User: The target is a phosphopantetheine-binding protein from Sporomusaceae.

Target sequence: MTTTEKVNKIILELKKGKVTEAMLQPSAELVKDLHMDSLDMAELLVMAEDEFQVKISLEKVGDLKTLSDAVQYIDSLL

Starting minibinder sequence: SNGNFKLYFKSKNFIQYVQMIYEAEANLDLKALKELLKEVEEVLKSGKLPSPDEDFTEEEKREVWEEIRVVLKRKIKELKKKLAAQ

Predicted starting complex, target first:
Amino acid sequence: MTTTEKVNKIILELKKGKVTEAMLQPSAELVKDLHMDSLDMAELLVMAEDEFQVKISLEKVGDLKTLSDAVQYIDSLL
Amino acid sequence: SNGNFKLYFKSKNFIQYVQMIYEAEANLDLKALKELLKEVEEVLKSGKLPSPDEDFTEEEKREVWEEIRVVLKRKIKELKKKLAAQ
């Protein structure tokens, strides 16, 4: 699975019932379009660290605006 | 949520409340969550906005406390629904 596919799967699980696959566009804003709050972002960090076997900075998570930003950041760590 | 996650994740108050929220949720302790919310609402009502972080402006302190309230309200709603489904 690509990085994008794995991140999409994590968000679908995390936001079960609130986010659909159609909403997972690269330009989708994590807050405005995917309805992520601060707990969702913290959980995304934990789930991504486990999935990709990387350490993710809370500071960098705070800078992510779009789904593409999240995918690009994770790719930079692989 | 305003999406100011960099501010929230830098805040000692925010991190402490997140830890207490997860502990209460793991114990299915709705009363603990409601007591935390009452505490946060009293802080916001008073306007005195405690912060151990020395570099935060009054607006940043208020924004953090407001985000803590938002996530507490969400978790209370979710735990109520979970308990009702049992």
């Amino acid at each position: 699975m690509t990085t994008t596919e794995k991140v999409n799967k994590i968000i679908l699980e995390l936001k079960k019932g609130k986010v659909t696959e159609a909403m997972l566009q690269p330009s989708a804003e994590l807050v405005k379009d995917l309805h992520m709050d601060s707990l969702d972002m913290a959980e995304l960090l934990v789930m991504a660290e486990d999935e990709f076997q990387v350490k993710i900075s809370l500071e960098k998570v705070g800078d992510l605006k779009t789904l593409s930003d999240a995918v690009q950041y994770i790719d930079s760590l692989l | 949520s305003n999406g100011n996650f960099k501010l929230y994740f830098k805040s000692k108050n925010f991190i402490q409340y997140v830890q207490m929220i997860y502990e209460a949720e793991a114990n299915l302790d709705l009363k603990a969550l409601k007591e935390l919310l009452k505490e946060v609402e009293e802080v916001l009502k008073s306007g005195k906005l405690p912060s151990p972080d020395e570099d935060f402006t009054e607006e940043e302190k208020r924004e953090v406390w407001e985000e803590i309230r938002v996530v507490l309200k969400r978790k209370i709603k979710e735990l109520k629904k979970k308990l009702a489904a049992q």

Expert: None of these binders has been made or tested, so every structure and outcome here is a prediction.

User: In the first step, is mutating the binder's valine 18 to phenylalanine likely to hurt the interaction?

Expert: Yes, it is predicted to hurt it badly. Val18, on the binder's second helix, rests against the target's Leu39, and with phenylalanine there the binder cannot be placed reliably. The ring may be too bulky for a space that suits a small branched side chain. The starting design remains the running best.

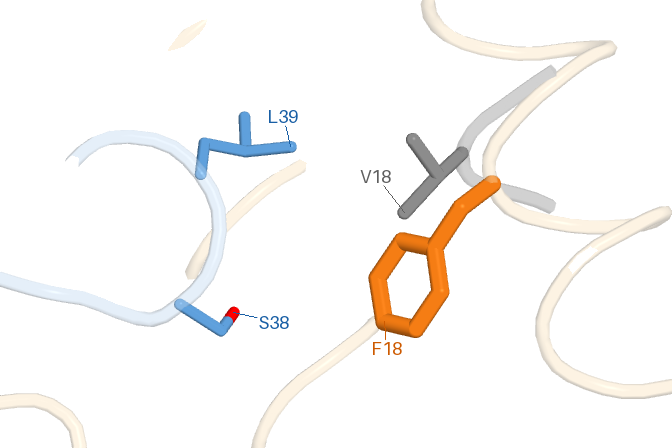
Valine 18 (gray) to phenylalanine (orange), laid onto the earlier pose, with the target's Ser38 and Leu39 in blue. Each close-up shows one of several predicted models, with close polar atoms joined by dashes; the text follows the consensus of the predictions, so the two can differ.

User: Does changing phenylalanine 5 to tyrosine, lysine 6 to threonine, phenylalanine 9 to alanine and phenylalanine 14 to methionine strengthen, weaken or preserve binding?

Expert: It weakens it greatly, by this estimate, and the mutations are dropped. The binder's Phe5 covers target Val31, Asp37, Ser38 and Met41, while Phe9 meets Met41, Ala42, Leu58 and Val61. Its Lys6 and Phe14 touch target Gly62 and Ser38, respectively. No dependable complex emerges afterward, possibly because hydrophobic surface is lost, though no one mutation can be blamed.

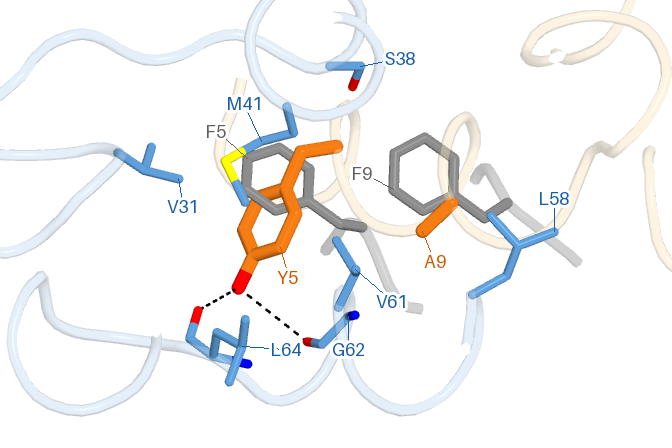
Phenylalanine 5 to tyrosine and phenylalanine 9 to alanine, with target residues including Val31, Met41 and Leu58.

User: With lysine 6 to asparagine, tyrosine 8 to arginine, arginine 74 to asparagine and lysine 75 to methionine, does the variant bind less or more avidly than the running best?

Expert: Far less avidly, as modelled. The binder's Arg74 forms salt bridges with target Asp37 and Asp40, which neutral asparagine cannot replace. Arg74 and Lys75 also lean on target Leu39, and Tyr8 on target Ser38. The variant has no clear binding position, and any of these changes could contribute.

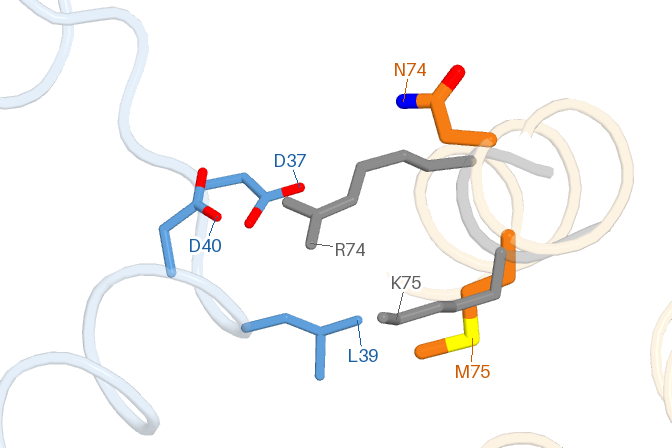
Arginine 74 to asparagine and lysine 75 to methionine, laid onto the earlier pose beside target Asp37, Leu39 and Asp40.

User: Is the interaction likely to suffer from phenylalanine 5 to leucine, lysine 6 to arginine, phenylalanine 14 to arginine and lysine 75 to methionine?

Expert: Yes, the prediction is much worse, with no convincing fit. The binder's Phe5 and Phe14 both lie against target Ser38, and both rings disappear, one replaced by a charge. That may undo the packing there, but this step does not separate the mutations.

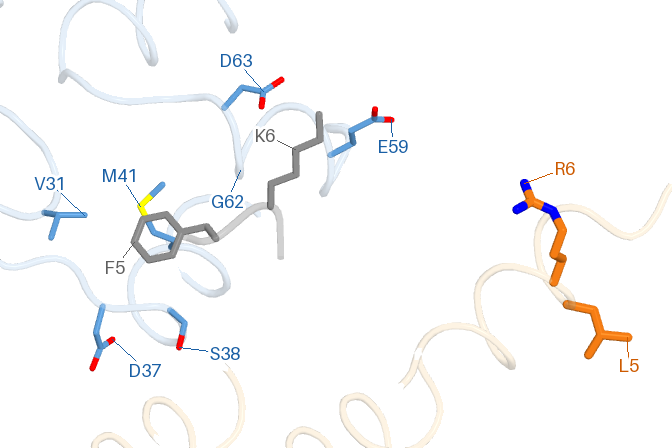
Phenylalanine 5 to leucine and lysine 6 to arginine, laid onto the earlier pose near target Val31, Ser38, Met41 and Gly62.

User: What is your estimate for glycine 3 to methionine, phenylalanine 5 to glutamate, phenylalanine 9 to aspartate and arginine 74 to glutamate?

Expert: Predicted binding weakens sharply, and the binder's placement becomes uncertain. Its Gly3 only grazes target Val31, but the other mutations put acids where rings cover target Met41 and where arginine pairs with target Asp37 and Asp40. Burying charge is costly, and an acidic target probably repels the new carboxylates.

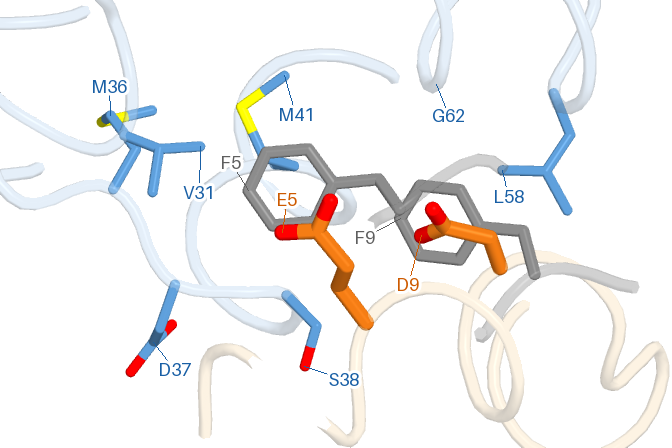
Phenylalanine 9 to aspartate and phenylalanine 5 to glutamate, with target residues including Asp37, Met41 and Leu58.

User: Is binding less or more avid with phenylalanine 5 to arginine, lysine 6 to serine, phenylalanine 9 to leucine and glutamate 67 to valine?

Expert: Much less avid, by prediction, so the start is still the running best. Valine cannot keep the hydrogen bond from binder Glu67 to target Ser38, and Arg5 brings charge to a largely nonpolar contact. Either could matter, but the modelled complex is too uncertain to tell.

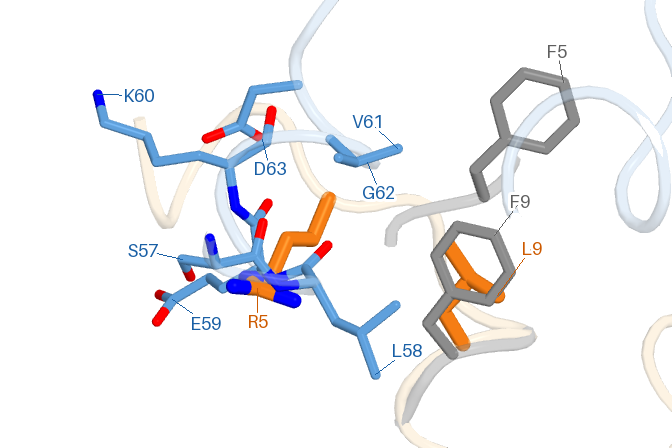
Phenylalanine 5 to arginine and phenylalanine 9 to leucine, laid onto the earlier pose beside target Ser57 through Asp63.

User: Is phenylalanine 9 to methionine, alone, likely to hurt the interaction?

Expert: No, it is predicted to help a great deal, and it becomes the running best. On the first helix, Phe9 reaches target Met41, Ala42, Leu58 and Val61, whereas Met9 settles against Ser38 and Met41, and the binder shifts. Its Phe14 moves from target Ser38 to Leu39 and Ala42, and its Ile15 gains Ala42. Binder Lys6 leaves target Gly62, and Glu67 loses its hydrogen bond. A slimmer, flexible side chain may let the second helix seat better, outweighing those losses.

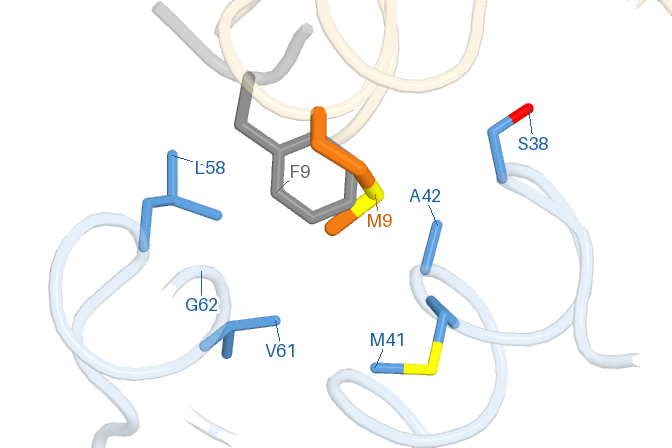
Phenylalanine 9 to methionine, with target residues including Ser38, Met41, Ala42 and Leu58.

User: Does lysine 75 to tyrosine strengthen, weaken or preserve binding?

Expert: It weakens it severely, by this estimate. In the running best, Lys75 on the binder's fourth helix forms a salt bridge with target Glu43. Tyrosine is bulky and uncharged, and the variant finds no stable placement, which suggests that the charge pair matters. Lysine stays.

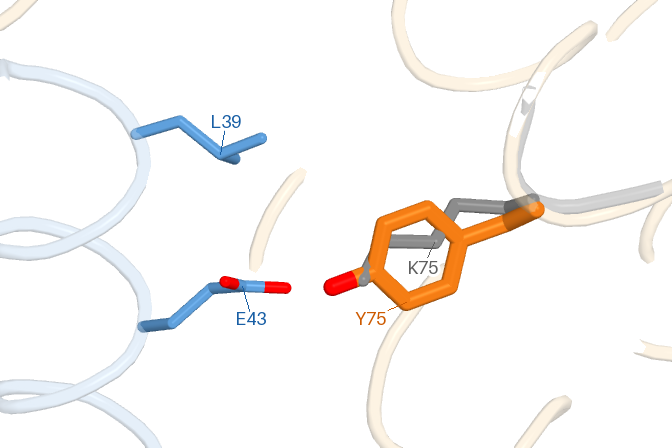
Lysine 75 to tyrosine, laid onto the earlier pose beside target Leu39 and Glu43.

User: Does a variant with phenylalanine 5 to leucine, phenylalanine 14 to tyrosine, glutamate 54 to proline and tryptophan 65 to tyrosine bind less or more avidly?

Expert: More avidly, as computed, and all four mutations enter the running best. Binder Leu5 keeps target Ser38 and Met41 but gives up Val31 and Asp37. Tyr14 keeps target Ala42 but not Leu39, and Met9 loses target Ser38. Positions 54, in a loop, and 65, on the fourth helix, make no lasting target contact before or after. The contacts do not explain the gain, and no single mutation can be credited.

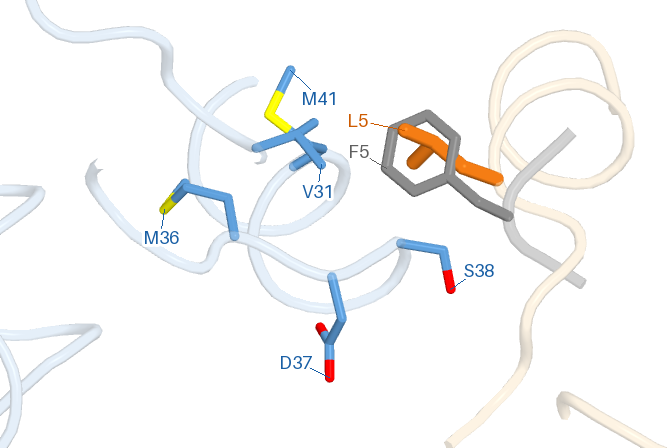
Phenylalanine 5 to leucine, with target Val31, Met36, Asp37, Ser38 and Met41.

User: Is tyrosine 14 to asparagine likely to hurt the interaction?

Expert: Yes, a large loss is expected. The binder's Tyr14 lies over target Ala42, while the Asn14 variant cannot be positioned with confidence. A short polar amide is probably a poor substitute for a ring covering alanine's methyl group, so tyrosine stays.

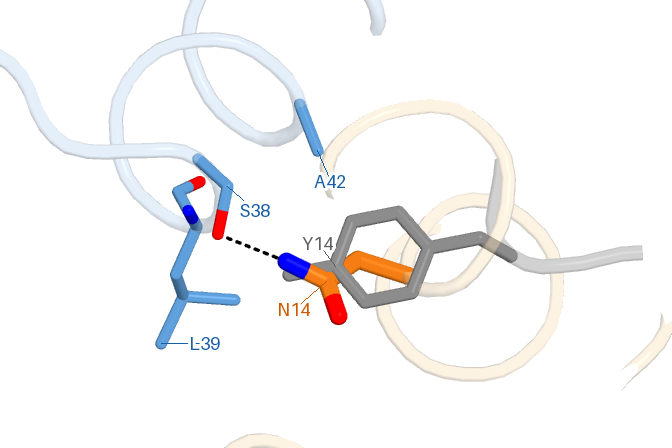
Tyrosine 14 to asparagine, with target Ser38, Leu39 and Ala42.

User: What is your estimate of how asparagine 2 to arginine affects binding?

Expert: It weakens predicted binding and is not kept. In the binder's opening loop, both side chains merely brush target Asp37 and Ser38, so the new charge gains no salt bridge. Binder Met9 picks up target Val61, but nothing in these contacts accounts for the decline.

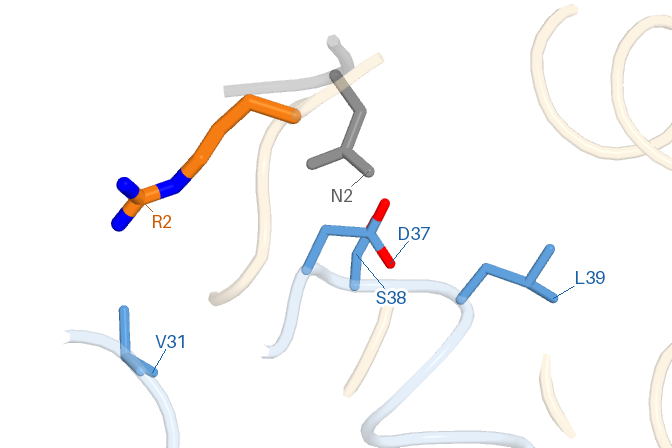
Asparagine 2 to arginine, with target Val31, Asp37, Ser38 and Leu39.

User: Is binding less or more avid after tyrosine 14 to serine, valine 18 to alanine, glutamate 67 to valine and arginine 74 to methionine?

Expert: Far less avid, by prediction, with no trustworthy arrangement. In the running best, Tyr14 covers target Ala42 and Val18 meets Ala42 and Glu43, while Glu67 and Arg74 only skim the target. Shrinking the two second-helix residues plausibly hollows out the interface, although their effect is not isolated.

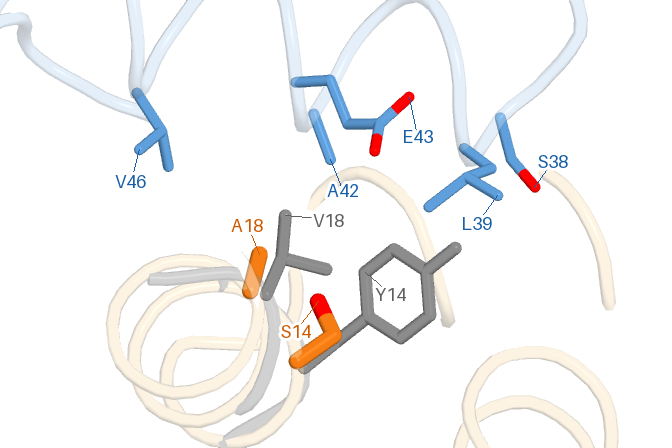
Valine 18 to alanine and tyrosine 14 to serine, laid onto the earlier pose near target Leu39, Ala42 and Glu43.

User: Are leucine 5 to phenylalanine, tyrosine 14 to leucine, tyrosine 22 to glutamate and glutamate 67 to lysine likely to hurt together?

Expert: Yes, they are predicted to do serious harm, and none is kept. Binder Tyr22 lies along target Val46, Met47 and Asp50 and hydrogen-bonds to Asp50. Glutamate there would trade the ring for a like charge beside that acid, while position 14 also loses its ring. This remains an inference, since the variant has no well-defined fit.

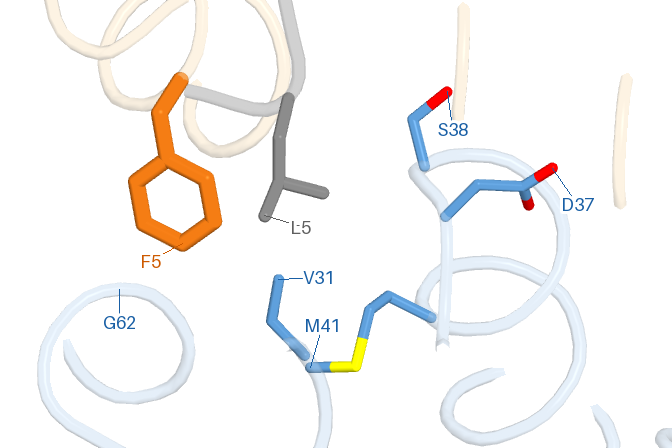
Leucine 5 to phenylalanine, laid onto the earlier pose near target Val31, Asp37, Ser38 and Met41.

User: Do serine 1 to asparagine, leucine 5 to asparagine, serine 11 to isoleucine and tyrosine 14 to methionine strengthen, weaken or preserve binding?

Expert: They weaken it greatly, by this estimate. The binder moves, with Ile11 now against target Ser38, Met41, Ala42 and Leu58, and Met14 against Ser38 and Leu39. Its Asn1 and Asn5 make no steady contact, and Met9 leaves target Met41 and Ala42. The new contacts apparently cannot make up for displacing the first helix, and the running best stands.

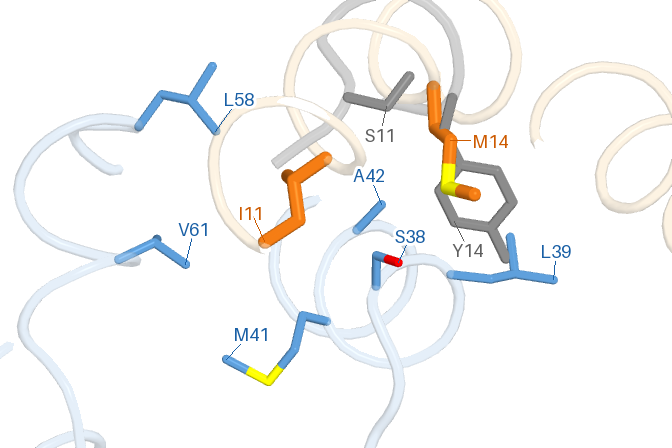
Serine 11 to isoleucine and tyrosine 14 to methionine, with the old binder laid onto the new pose near target Ser38, Leu39, Met41, Ala42 and Leu58.

User: Does the isoleucine 15 to threonine variant bind less or more avidly than the running best?

Expert: Much less avidly, as modelled. Binder Ile15 spans target Ala42 and Leu58, whereas Thr15 reaches only Leu58, and binder Tyr22 stops packing against target Asp50. Threonine is branched too, but seems too small and polar for this hydrophobic patch.

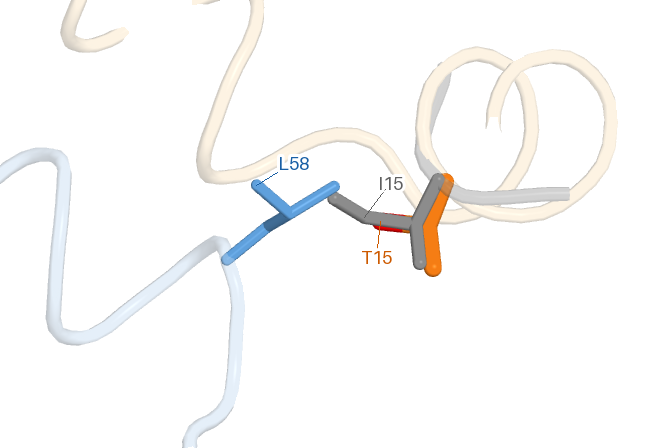
Isoleucine 15 to threonine, with the old binder laid onto the new pose beside target Leu58.

User: Is asparagine 2 to glycine likely to hurt the interaction?

Expert: Yes, it is predicted to hurt, so Asn2 stays. Its light touch on target Asp37 and Ser38 disappears, while binder Met9 again gains target Val61. Since arginine also does worse, asparagine may suit the shape of this loop, but the contacts give no clear reason.

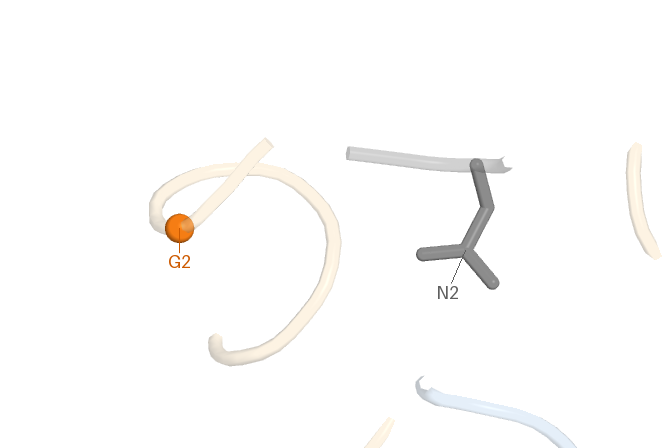
Asparagine 2 to glycine, with the old binder laid onto the new pose and no target residue near enough to draw.

User: Does leucine 5 to phenylalanine, alone, strengthen, weaken or preserve binding?

Expert: It strengthens it, by this estimate, and is carried forward. Binder Phe5 keeps target Ser38 and Met41 and regains Val31 and Asp37, while Met9 trades target Ala42 for Ser38. The broader ring probably covers this patch better. This suggests that the earlier group containing Leu5 improved despite it, and that the group containing Phe5 suffered from its other mutations.

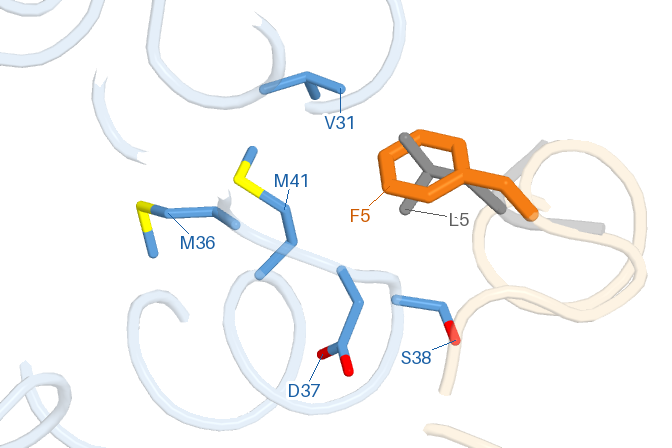
Leucine 5 to phenylalanine, with target Val31, Met36, Asp37, Ser38 and Met41.

User: Which design comes out best overall?

Expert: The one carrying phenylalanine 9 to methionine, phenylalanine 14 to tyrosine, glutamate 54 to proline and tryptophan 65 to tyrosine. It is predicted to bind far better than the start, with a confidently modelled interface.

Its sequence is: SNGNFKLYMKSKNYIQYVQMIYEAEANLDLKALKELLKEVEEVLKSGKLPSPDPDFTEEEKREVYEEIRVVLKRKIKELKKKLAAQ

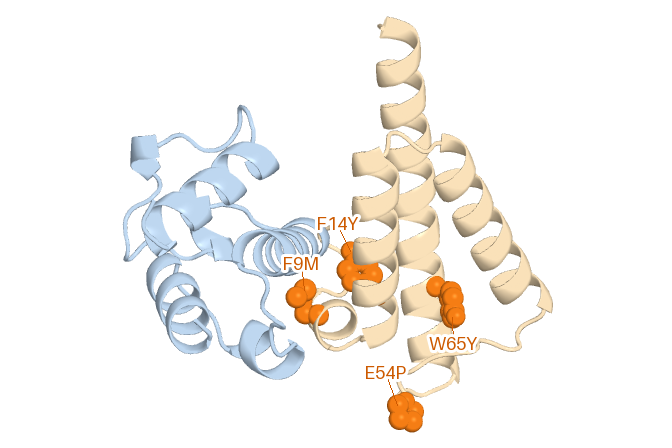
The whole final complex, with the target pale blue, the binder pale orange and side chains that differ from the start as orange spheres.

User: What does this target want from a binder?

Expert: The predictions favor hydrophobic cover along the target helix running from Ser38 to Asp50. On the binder's first helix, that means phenylalanine at 5 and flexible methionine at 9, both against target Met41. On the second, they favor an aromatic ring at 14, isoleucine at 15 and compact valine at 18 around target Ala42. Binder Tyr22 extends the interface to target Asp50, though it is never changed alone. On the fourth helix, they favor a positive charge at 75, opposite target Glu43.

They disfavor a bulky ring at 18, small polar residues at 14 or 15, tyrosine at 75, and arginine or glycine at 2. Added acids facing this acidic surface also look unfavorable, though that evidence comes only from combined mutations.